# Sequence variants of a 92-residue minibinder against a bacterial nucleotidyltransferase domain

Target, a nucleotidyltransferase domain-containing protein from Hyphomicrobiaceae (possibly one domain of it): MQRADVMHLIKKLEPSIRALGASSVYLFGSTARDEASESSDVDILVDRAAPERLGFPEFFELEELLETALGVDIDLVTREALHPVLKAEIEQTAIRVL

Starting binder, a 92-residue minibinder: SLEDIKKFFEEIIEDLEKISDDFSEELNEIKEELEELDEEGASEEAWMDLGFPLLNLARQIKKFSKGDDAEKVEDIIEKLKRKLLKFFEKKN

Computed backbone of the complex, before any changes:
Amino acid sequence: MQRADVMHLIKKLEPSIRALGASSVYLFGSTARDEASESSDVDILVDRAAPERLGFPEFFELEELLETALGVDIDLVTREALHPVLKAEIEQTAIRVL
Amino acid sequence: SLEDIKKFFEEIIEDLEKISDDFSEELNEIKEELEELDEEGASEEAWMDLGFPLLNLARQIKKFSKGDDAEKVEDIIEKLKRKLLKFFEKKN
């Protein structure tokens, strides 16, 4: 799936994403570089609107919402849970969608 | 219970360690945080906050795994997701 198509679909979902407790959404990985194959997982970073928002029920509901809309598997991560392996890549390559 | 969550996270970490040498330092960091939360008698919210790094790391391990190892990690990820939902399902 092309990066532009992913960004468009995510932007359409903005009200639902915010209602679940997310504030910002970023693409990273192969989709952000526009190098993804049709079967590639889409890597998404989400920020919480507040520390107590977006618990596991909302997080997995958001993941399912995105998977349904995009028609591909989603790897959803939160910023506070990033380990050093991902941090450098994300800080240098992530593209903000919301 | 929080002891059930701790035991489950320890199991997940051990299973991932069997598959990945490349992330052993990161897994050990989560293991150390797990012991700190246990020693502190930490709140349910603190245990939930540890669940997110563990899930993210498991997904990273999947991305670097191939064949049967990738399938094993996917099974571990699904088990982790189900237990996280079950342990924290009563959040309002």
């Amino acid at each position: 799936m092309q990066r532009a198509d992913v960004m468009h679909l995510i932007k359409k979902l903005e009200p639902s994403i915010r209602a679940l407790g997310a504030s910002s959404v970023y693409l990273f990985g192969s989709t952000a570089r526009d190098e993804a194959s049709e079967s590639s997982d889409v890597d998404i970073l989400v920020d919480r609107a507040a520390p107590e928002r977006l618990g596991f029920p909302e997080f997995f509901e958001l993941e399912e919402l995105l998977e349904t809309a995009l028609g591909v598997d989603i790897d959803l991560v939160t910023r506070e849970a990033l380990h050093p392996v991902l941090k450098a890549e994300i800080e240098q390559t992530a593209i903000r969608v919301l | 219970s929080l002891e059930d969550i701790k035991k489950f996270f320890e199991e997940i970490i051990e299973d991932l360690e069997k598959i990945s040498d490349d992330f052993s330092e990161e897994l050990n960091e989560i293991k150390e945080e797990l012991e700190e939360l246990d020693e502190e008698g930490a709140s349910e919210e603190a245990w939930m906050d540890l669940g997110f790094p563990l899930l993210n790391l498991a997904r990273q391990i999947k991305k670097f795994s191939k064949g049967d190892d990738a399938e094993k990690v996917e099974d571990i990820i699904e088990k982790l997701k189900r237990k996280l939902l079950k342990f924290f399902e009563k959040k309002n």

All structures and outcomes here were computed, not measured; any effect on binding described below is a prediction, and whether these proteins bind in reality is unknown.

The modelled site on the target combined a greasy patch with a strongly acidic surround. F56, P57, F59 and F60 of the target supplied most of the hydrophobic surface, with V77, T78 and A81 beside them. Around these lay the acidic residues D41, D43, E58, E61, E63, D75 and E80, with R48 as a basic exception.

The starting binder met this surface mainly with helices 3 and 4. Its M48, F52, L55, L84, L85 and F88 covered the target's phenylalanines, while R59, K62, K63 and K81 formed salt bridges with target acids. Each variant below was built on the template, meaning the best design so far, and was compared with it.

## 1. E26K and G51P

The first variant combined two edits. E26, on helix 2 of the binder, rested against the target's H83. G51, on helix 3, came only marginally near the target's F56.

Together the edits were predicted to diminish binding, and the template was kept. The variant gave no reliable placement on the target, so its new contacts could not be read. Proline often disturbs a helix when placed inside one, which may have made G51P costly, but the charge reversal at position 26 could equally have contributed.

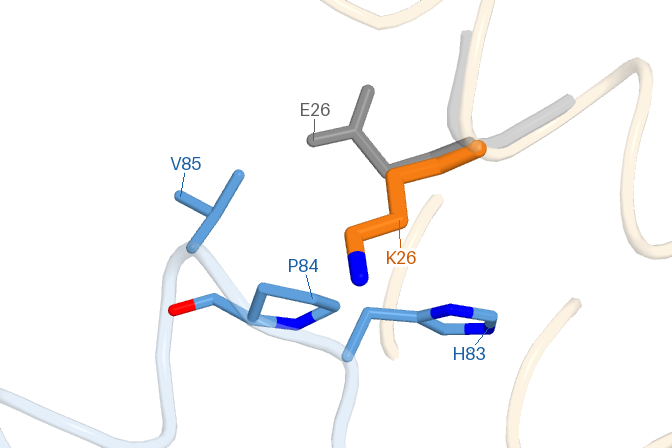
Close-up of E26K laid onto the earlier design's pose, with the old side chain gray, the new one orange, and target residues H83, P84 and V85 blue. Each close-up shows one of several predicted models, with close polar atoms joined by dashes; the text follows the consensus of the predictions, so the two can differ.

## 2. K81N and L84M

Both edits fell on helix 4 of the binder. K81 lay along the target's F60 and formed a salt bridge with its E63. L84 was buried against the target's F56 and F60.

This pair was predicted to be harmful, so the template did not change. Again the model did not settle on a trustworthy pose. Asparagine is shorter than lysine and carries no charge, so it could not have kept the salt bridge with E63; that may have mattered, though the change at L84 was not separated from it.

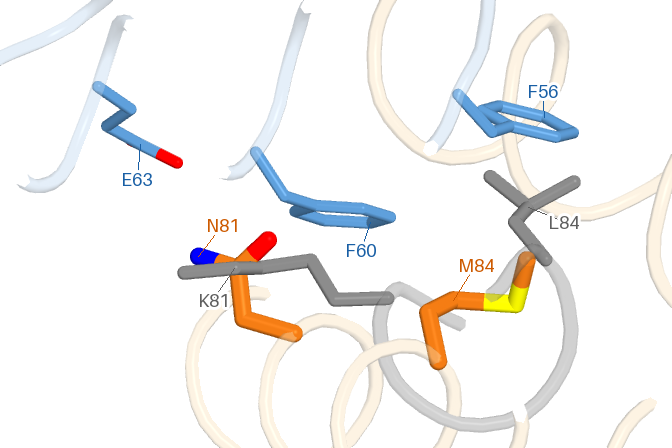
Close-up of K81N and L84M, with target residues F56, F60 and E63.

## 3. D49Y and N56L

Two helix 3 positions were changed. D49 of the binder sat near the target's E80, a pairing of like charges. N56 made contact with the target's V77, and its side chain hydrogen-bonded to the backbone of A81.

The double variant was predicted to destabilize the complex, and the template stood. No dependable interface was modelled, so the loss could not be traced to either residue. One possibility is that tyrosine, far larger than aspartate, was difficult to fit at position 49.

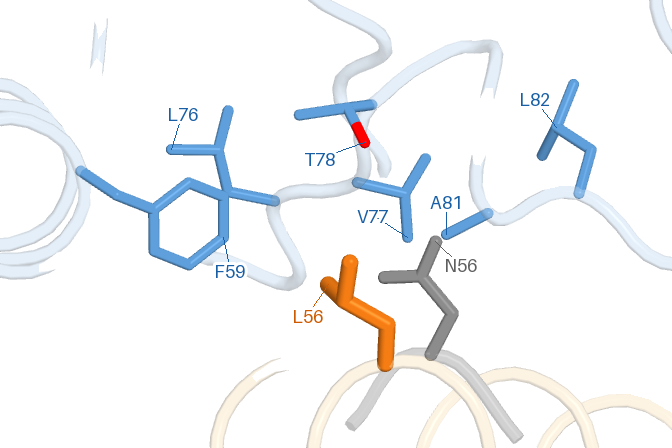
Close-up of N56L, with target residues F59, L76, V77, T78, A81 and L82.

## 4. N92H

N92, the last residue of the binder, lay in a loop and had only a marginal contact with the target's E58. Here it was replaced by histidine.

The edit was predicted to be harmless: the variant was level with the template, which was retained. H92 had no lasting contact with the target. Elsewhere, the binder's F23 now met the target's H83, while the salt bridges from R59 and K63 to the target's D75 were no longer seen. With so little contact at position 92 before or after, a neutral result is unsurprising, and the distant shifts have no clear link to the edit.

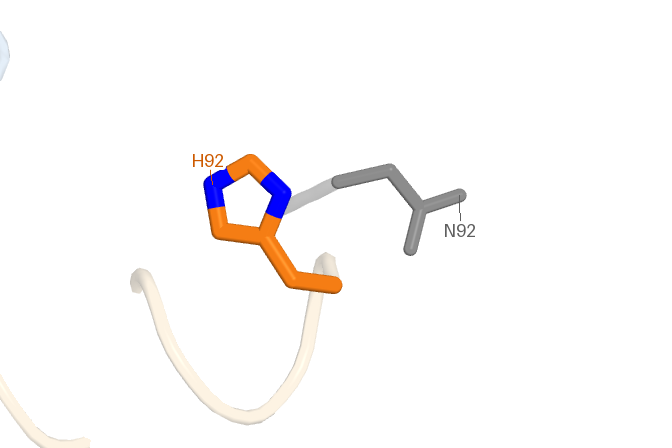
Close-up of N92H, with the old binder laid onto the new pose and no target residue close enough to be drawn.

## 5. R59Y

R59, on helix 3, was among the most connected residues of the binder. It formed salt bridges with the target's E63 and D75, lay against D75, and hydrogen-bonded through its side chain to the backbone of L76. The edit put tyrosine in its place.

Binding was predicted to be neither boosted nor diminished, and the template was kept. Y59 hydrogen-bonded to the target's E63 and still lay against D75. Nearby, F23 reached H83, P53 touched E80, and the hydrogen bond from N56 moved from the backbone of A81 to that of T78. Tyrosine is polar as well as aromatic, so its new bond to E63 may have made up for part of the lost charge pairing.

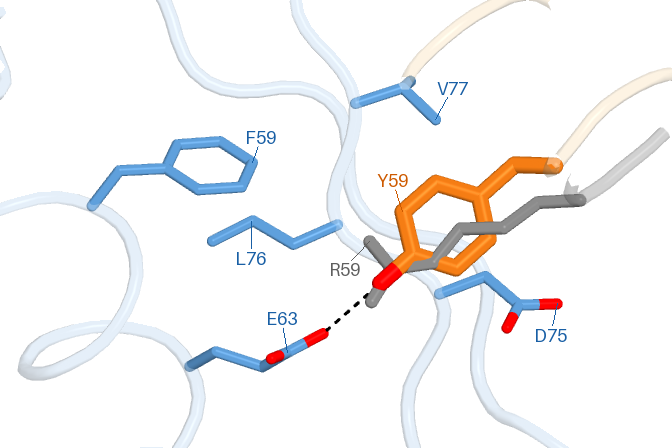
Close-up of R59Y, with target residues F59, E63, D75, L76 and V77.

## 6. P53V

P53, in the middle of helix 3, rested against the target's A81. The edit exchanged this proline for valine.

The variant was predicted to be helpful, and P53V was carried forward into a new template. V53 kept the same contact with A81. Two salt bridges disappeared from the model, R59 to D75 and K81 to E63, so the gain did not come from added contacts. A likely reason is that valine stayed hydrophobic against A81 while sparing the helix a proline.

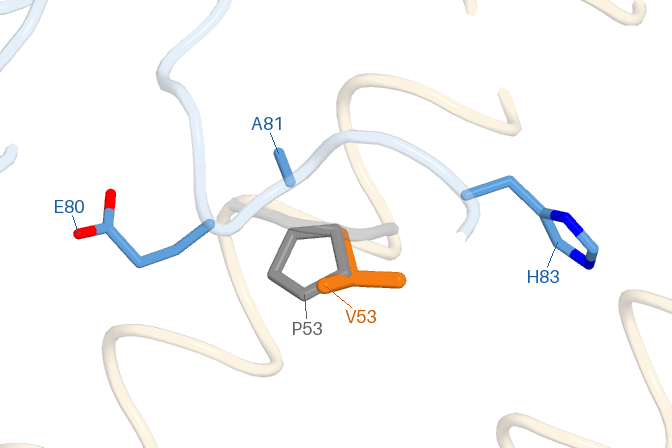
Close-up of P53V, with target residues E80, A81 and H83.

## 7. K81R and L84M

Helix 4 was edited again at the same two positions. In the current template K81 lay along the target's F60, and L84 was packed against F56.

The pair was predicted to diminish binding, leaving the template as it was. R81 still covered F60 and M84 still met F56, so the listed contacts do not explain the loss. Since arginine preserved the positive charge at position 81, suspicion falls partly on L84M; methionine is more flexible than leucine and may have packed less firmly. The two edits were not tested apart.

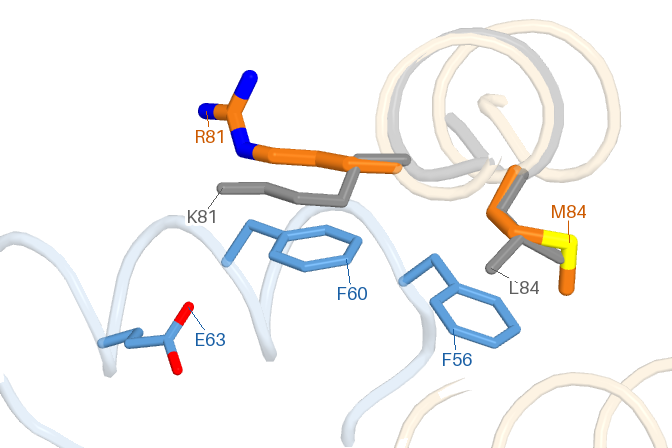
Close-up of K81R and L84M, with target residues F56, F60 and E63.

## 8. K72D and E89P

K72, on helix 4, had no lasting contact with the target. E89, in the loop that follows this helix, came only marginally near the target's P57.

Together these edits were predicted to boost binding, and both K72D and E89P entered the new template. D72 remained without target contact, and P89 was still just at the edge of P57. The neighboring K90 now lay against P57, while the binder's E45 came close to the target's E52, an unfavorable pairing of like charges. Removing a negative charge at position 89, close to an acidic part of the target, may have helped, but the pair does not show which edit mattered.

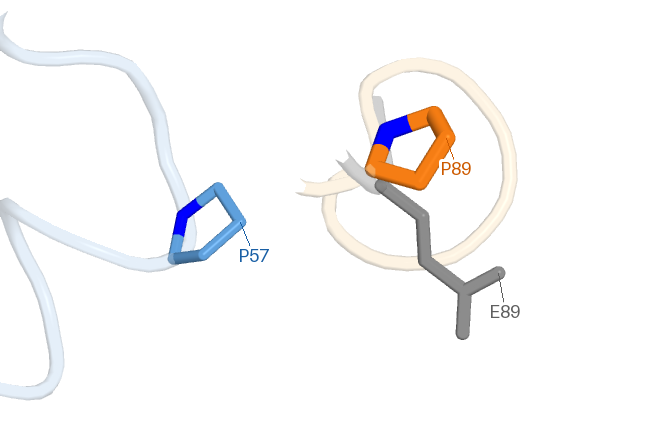
Close-up of E89P, with target residue P57.

## 9. N56H and K90R

N56 touched the target's V77 and hydrogen-bonded through its side chain to the backbone of A81. K90, in the C-terminal loop, lay over P57 and E58 of the target and formed a salt bridge with E61.

The complex was predicted to be stabilized, and N56H and K90R both passed into the new template. H56 kept its contact with V77 but lost the hydrogen bond to A81. R90 held its position over P57 and E58 and formed salt bridges with both E58 and E61. The close approach of E45 to E52 was also gone. The additional charge pairing by R90 is the most evident gain in the contacts, although the share owed to H56 remains unknown.

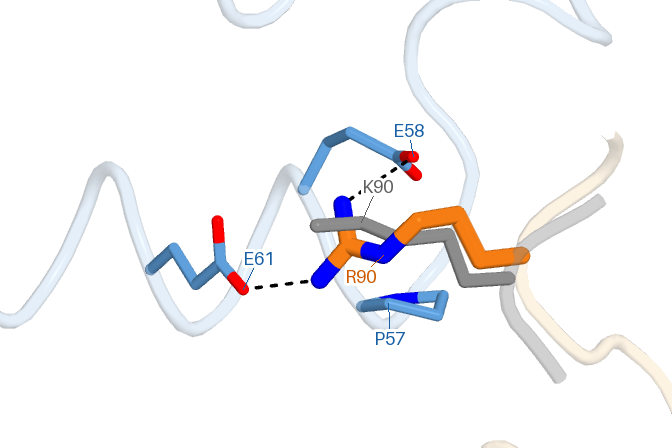
Close-up of K90R, with target residues P57, E58 and E61.

## 10. E45P and D49N

Two acidic residues of helix 3 were replaced. E45 lay against the target's P51. D49 now formed a salt bridge with the target's R48 while also resting against E80.

This double edit was predicted to be harmless, with no real difference from the template, which remained in place. P45 had no lasting contact, and N49 was only loosely near R48. Meanwhile the binder's K63 formed a salt bridge with the target's D43. Asparagine gave up the attraction to R48 but also the negative charge beside E80, and these effects may have roughly cancelled.

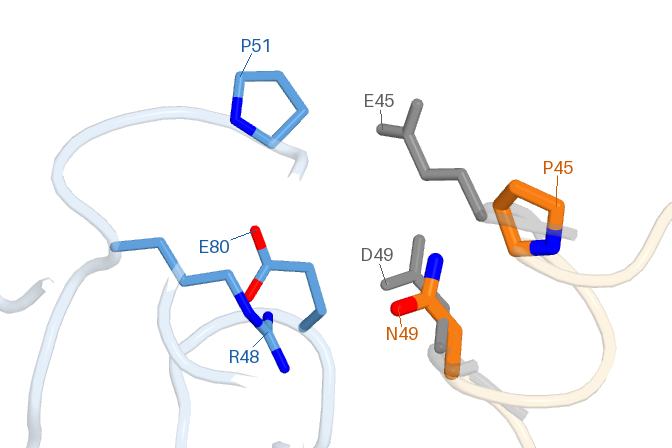
Close-up of D49N and E45P, with target residues R48, P51 and E80.

## 11. E45P and K91Q

E45P was tried with a different partner. E45 still rested on the target's P51, and K91, in the C-terminal loop, had a marginal contact with E52.

Predicted binding was essentially unchanged, and the template was not replaced. Neither P45 nor Q91 kept a lasting contact with the target. K63 formed a salt bridge with D43 and also lay against D75. The contacts lost were few and peripheral, which probably accounts for the small effect.

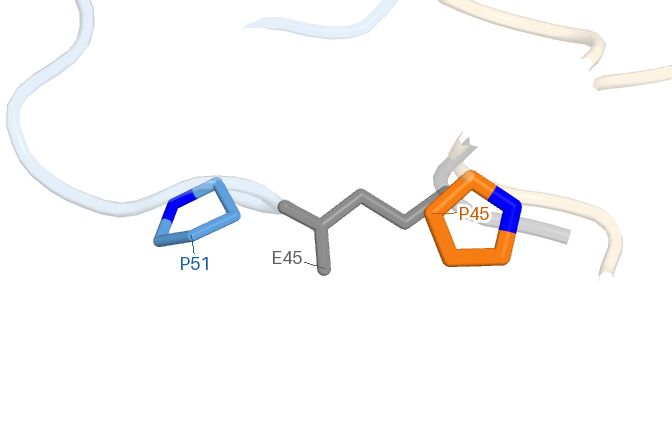
Close-up of E45P, with target residue P51.

## 12. F52G and L84M

F52, near the center of helix 3, was packed against four target residues: R48, F56, F59 and T78. L84, on helix 4, covered F56. One edit removed the aromatic side chain entirely, and the other swapped leucine for methionine.

The variant was predicted to be harmful, and the template stayed. G52 retained only loose contact with F56 and A81, while M84 still packed on F56. Salt bridges appeared from K63 to D43 and from K81 to E63, but E45 lost P51 and L55 lost F59. The missing aromatic surface at position 52 is a probable cause, with L84M as a possible contributor.

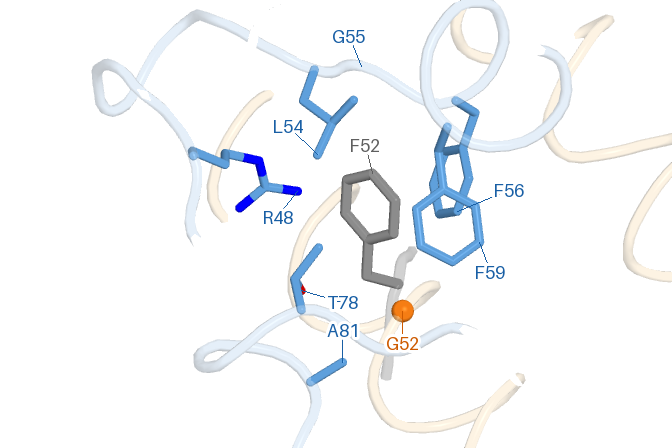
Close-up of F52G, with target residues R48, L54, G55, F56, F59, T78 and A81.

## 13. G51Q and L84W

G51 lay at the margin of the target's F56, and L84 was packed directly on that same phenylalanine. Both were exchanged for larger residues.

The pair was predicted to destabilize the complex severely, and the template was kept. The model offered no reliable pose from which to read new contacts. Tryptophan is much bulkier than leucine and may not have fitted at position 84, but glutamine at position 51 also added bulk, and the two were not separated.

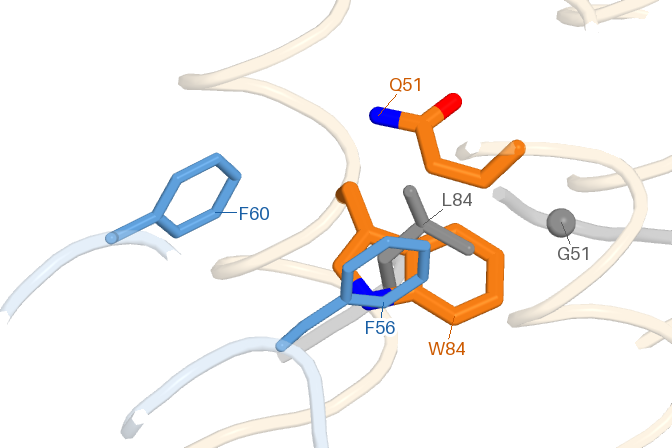
Close-up of L84W and G51Q, with target residues F56 and F60.

## 14. L55A and L84A

Two leucines were cut back to alanine. L55, on helix 3, packed on the target's F59 and F60; L84, on helix 4, packed on F56.

Binding was predicted to be greatly diminished, and the template was unchanged. A55 had no lasting target contact, while A84 still reached F56. F52 also lost its contact with T78, and a new salt bridge between K81 and E63 did not compensate. The likely reason is lost hydrophobic surface against the target's phenylalanines, though the pair cannot divide the cost between the two positions.

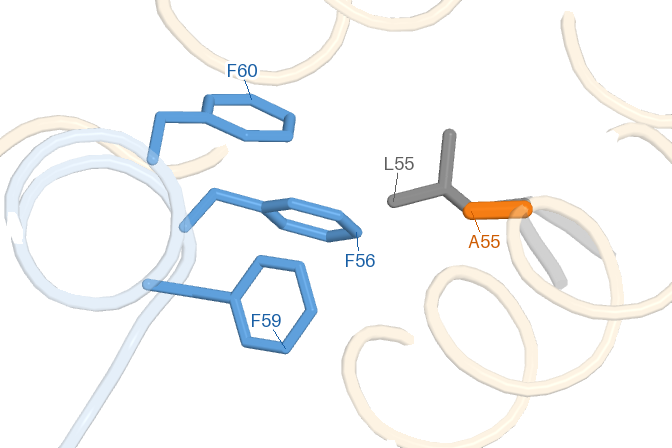
Close-up of L55A, with target residues F56, F59 and F60.

## 15. F52Y

F52 was edited alone this time. It packed on R48, F56, F59 and T78 of the target, and tyrosine would add one hydroxyl group to the same aromatic ring.

The edit was predicted to be harmful, and the template held. Y52 kept all four packing contacts and even gained side-chain hydrogen bonds to the backbone of L54 and G55. The contacts therefore do not explain the loss; a cost for placing a polar group in a largely hydrophobic setting is one possibility.

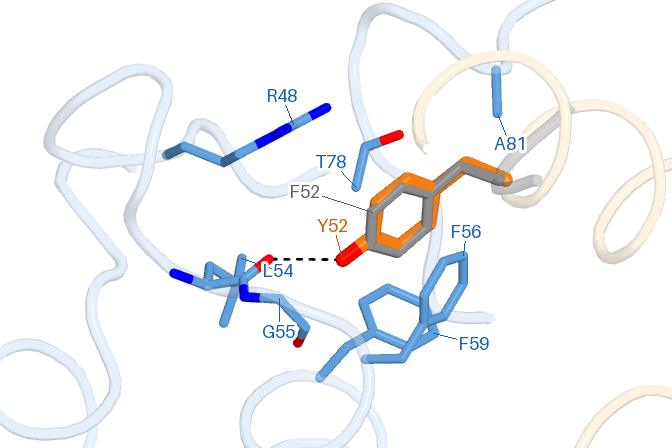
Close-up of F52Y, with target residues R48, L54, G55, F56, F59, T78 and A81.

## 16. I76T and K91Q

I76, on helix 4, had no lasting contact with the target. K91 was again marginally near E52.

These edits were predicted to be harmless, and the template was retained. T76 made no target contact, and Q91 stayed at the edge of E52. R90 no longer packed on E58. Both edited residues lay outside the main contact surface, in keeping with the neutral result.

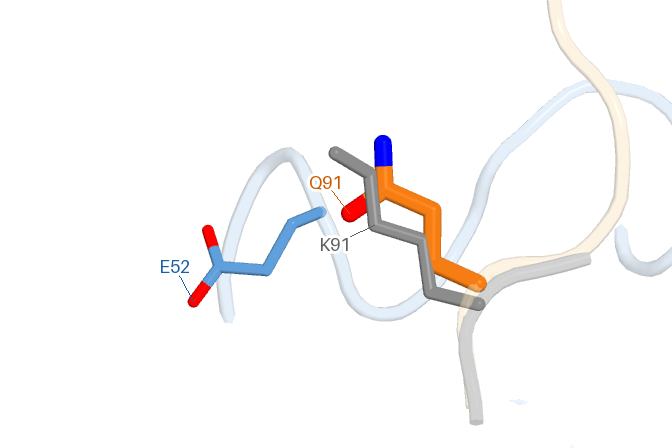
Close-up of K91Q, with target residue E52.

## 17. E45P and R59E

E45 rested on the target's P51, and R59 formed a salt bridge with E63. The second edit reversed the charge at position 59.

The complex was predicted to be neither stabilized nor destabilized, so the template remained. P45 had no lasting contact, and E59 sat near E63 with the same charge. On the other hand, H56 hydrogen-bonded to D75 and K81 formed a salt bridge with E63, while F52 lost R48 and K63 lost its salt bridge with D75. The new bridge from K81 may have offset some of the repulsion at E63.

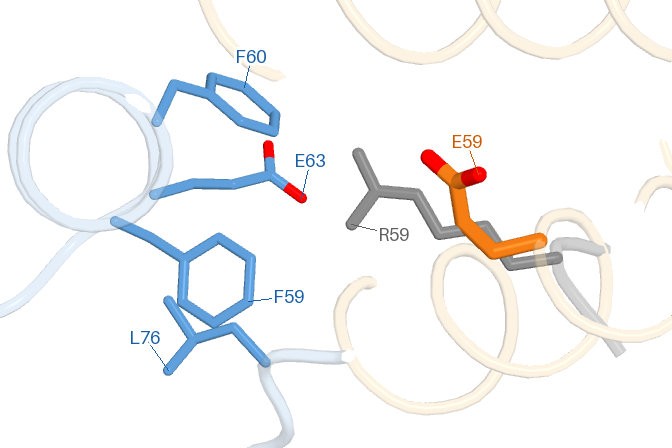
Close-up of R59E, with target residues F59, F60, E63 and L76.

## 18. K91Q

Here K91Q was made alone. K91 had only its marginal contact with the target's E52.

Predicted binding was again unchanged, and the template was not replaced. Q91 kept the same slight contact. Being so lightly engaged, position 91 apparently had little need of its positive charge.

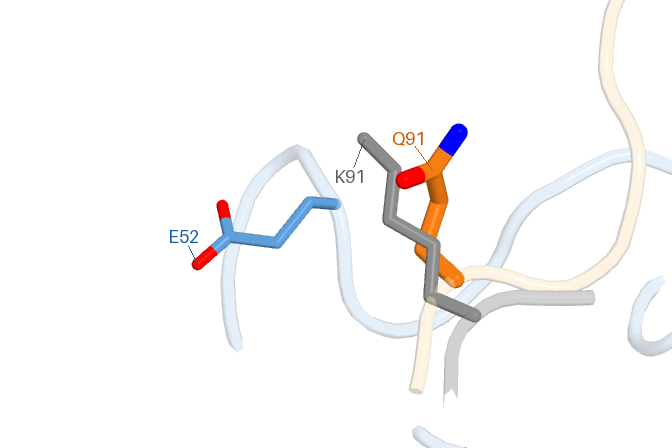
Close-up of K91Q, with target residue E52.

## Best design

The best design was the template formed in section 9. It carried P53V, K72D, E89P, N56H and K90R, and was predicted to bind far better than the starting binder, with a confidently modelled interface.

Best binder: SLEDIKKFFEEIIEDLEKISDDFSEELNEIKEELEELDEEGASEEAWMDLGFVLLHLARQIKKFSKGDDAEDVEDIIEKLKRKLLKFFPRKN

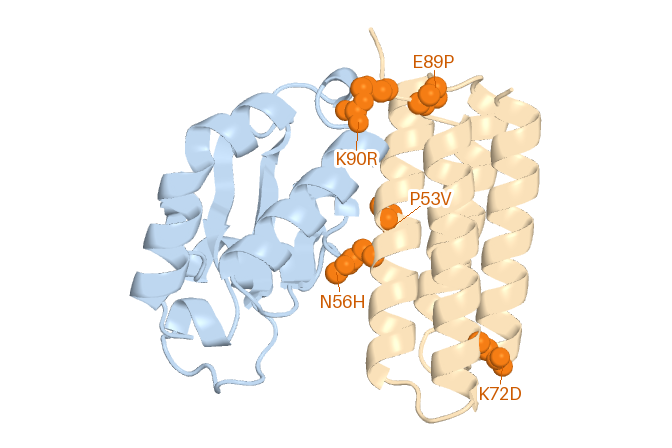
The whole final complex, with the target pale blue, the binder pale orange, and the side chains that differ from the start shown as orange spheres.

## What this target wants from a binder

The predictions favored a hydrophobic core set against the target's F56, F59 and F60. Position 52 needed a plain aromatic: tyrosine alone was worse than phenylalanine, and glycine was worse in a pair. Leucine was the best residue tried at position 84, where methionine, tryptophan and alanine all appeared in losing variants, although never alone. L55 probably belongs to the same core, but its only test was shared with L84A. M48, L85 and F88 also packed there and were never varied.

Position 53, beside A81, favored valine over proline, the clearest single-edit gain. Position 56 tolerated histidine against V77 in a winning pair, whereas leucine appeared in a losing one.

Around the core, the acidic surface suited positive charge, most visibly R90 facing E58 and E61, though its gain was shared with N56H. Not every charge was essential: position 59 accepted tyrosine alone and glutamate in a pair, and K91 could become glutamine. E45P was also tolerated in every pairing tried, as was D49N in its one test.

The predictions therefore favor keeping the phenylalanine and leucine core intact, placing basic residues by E58 and E61, and making exploratory changes at the rim. They advise against shrinking the core, adding polar groups to it, or forcing bulk into it.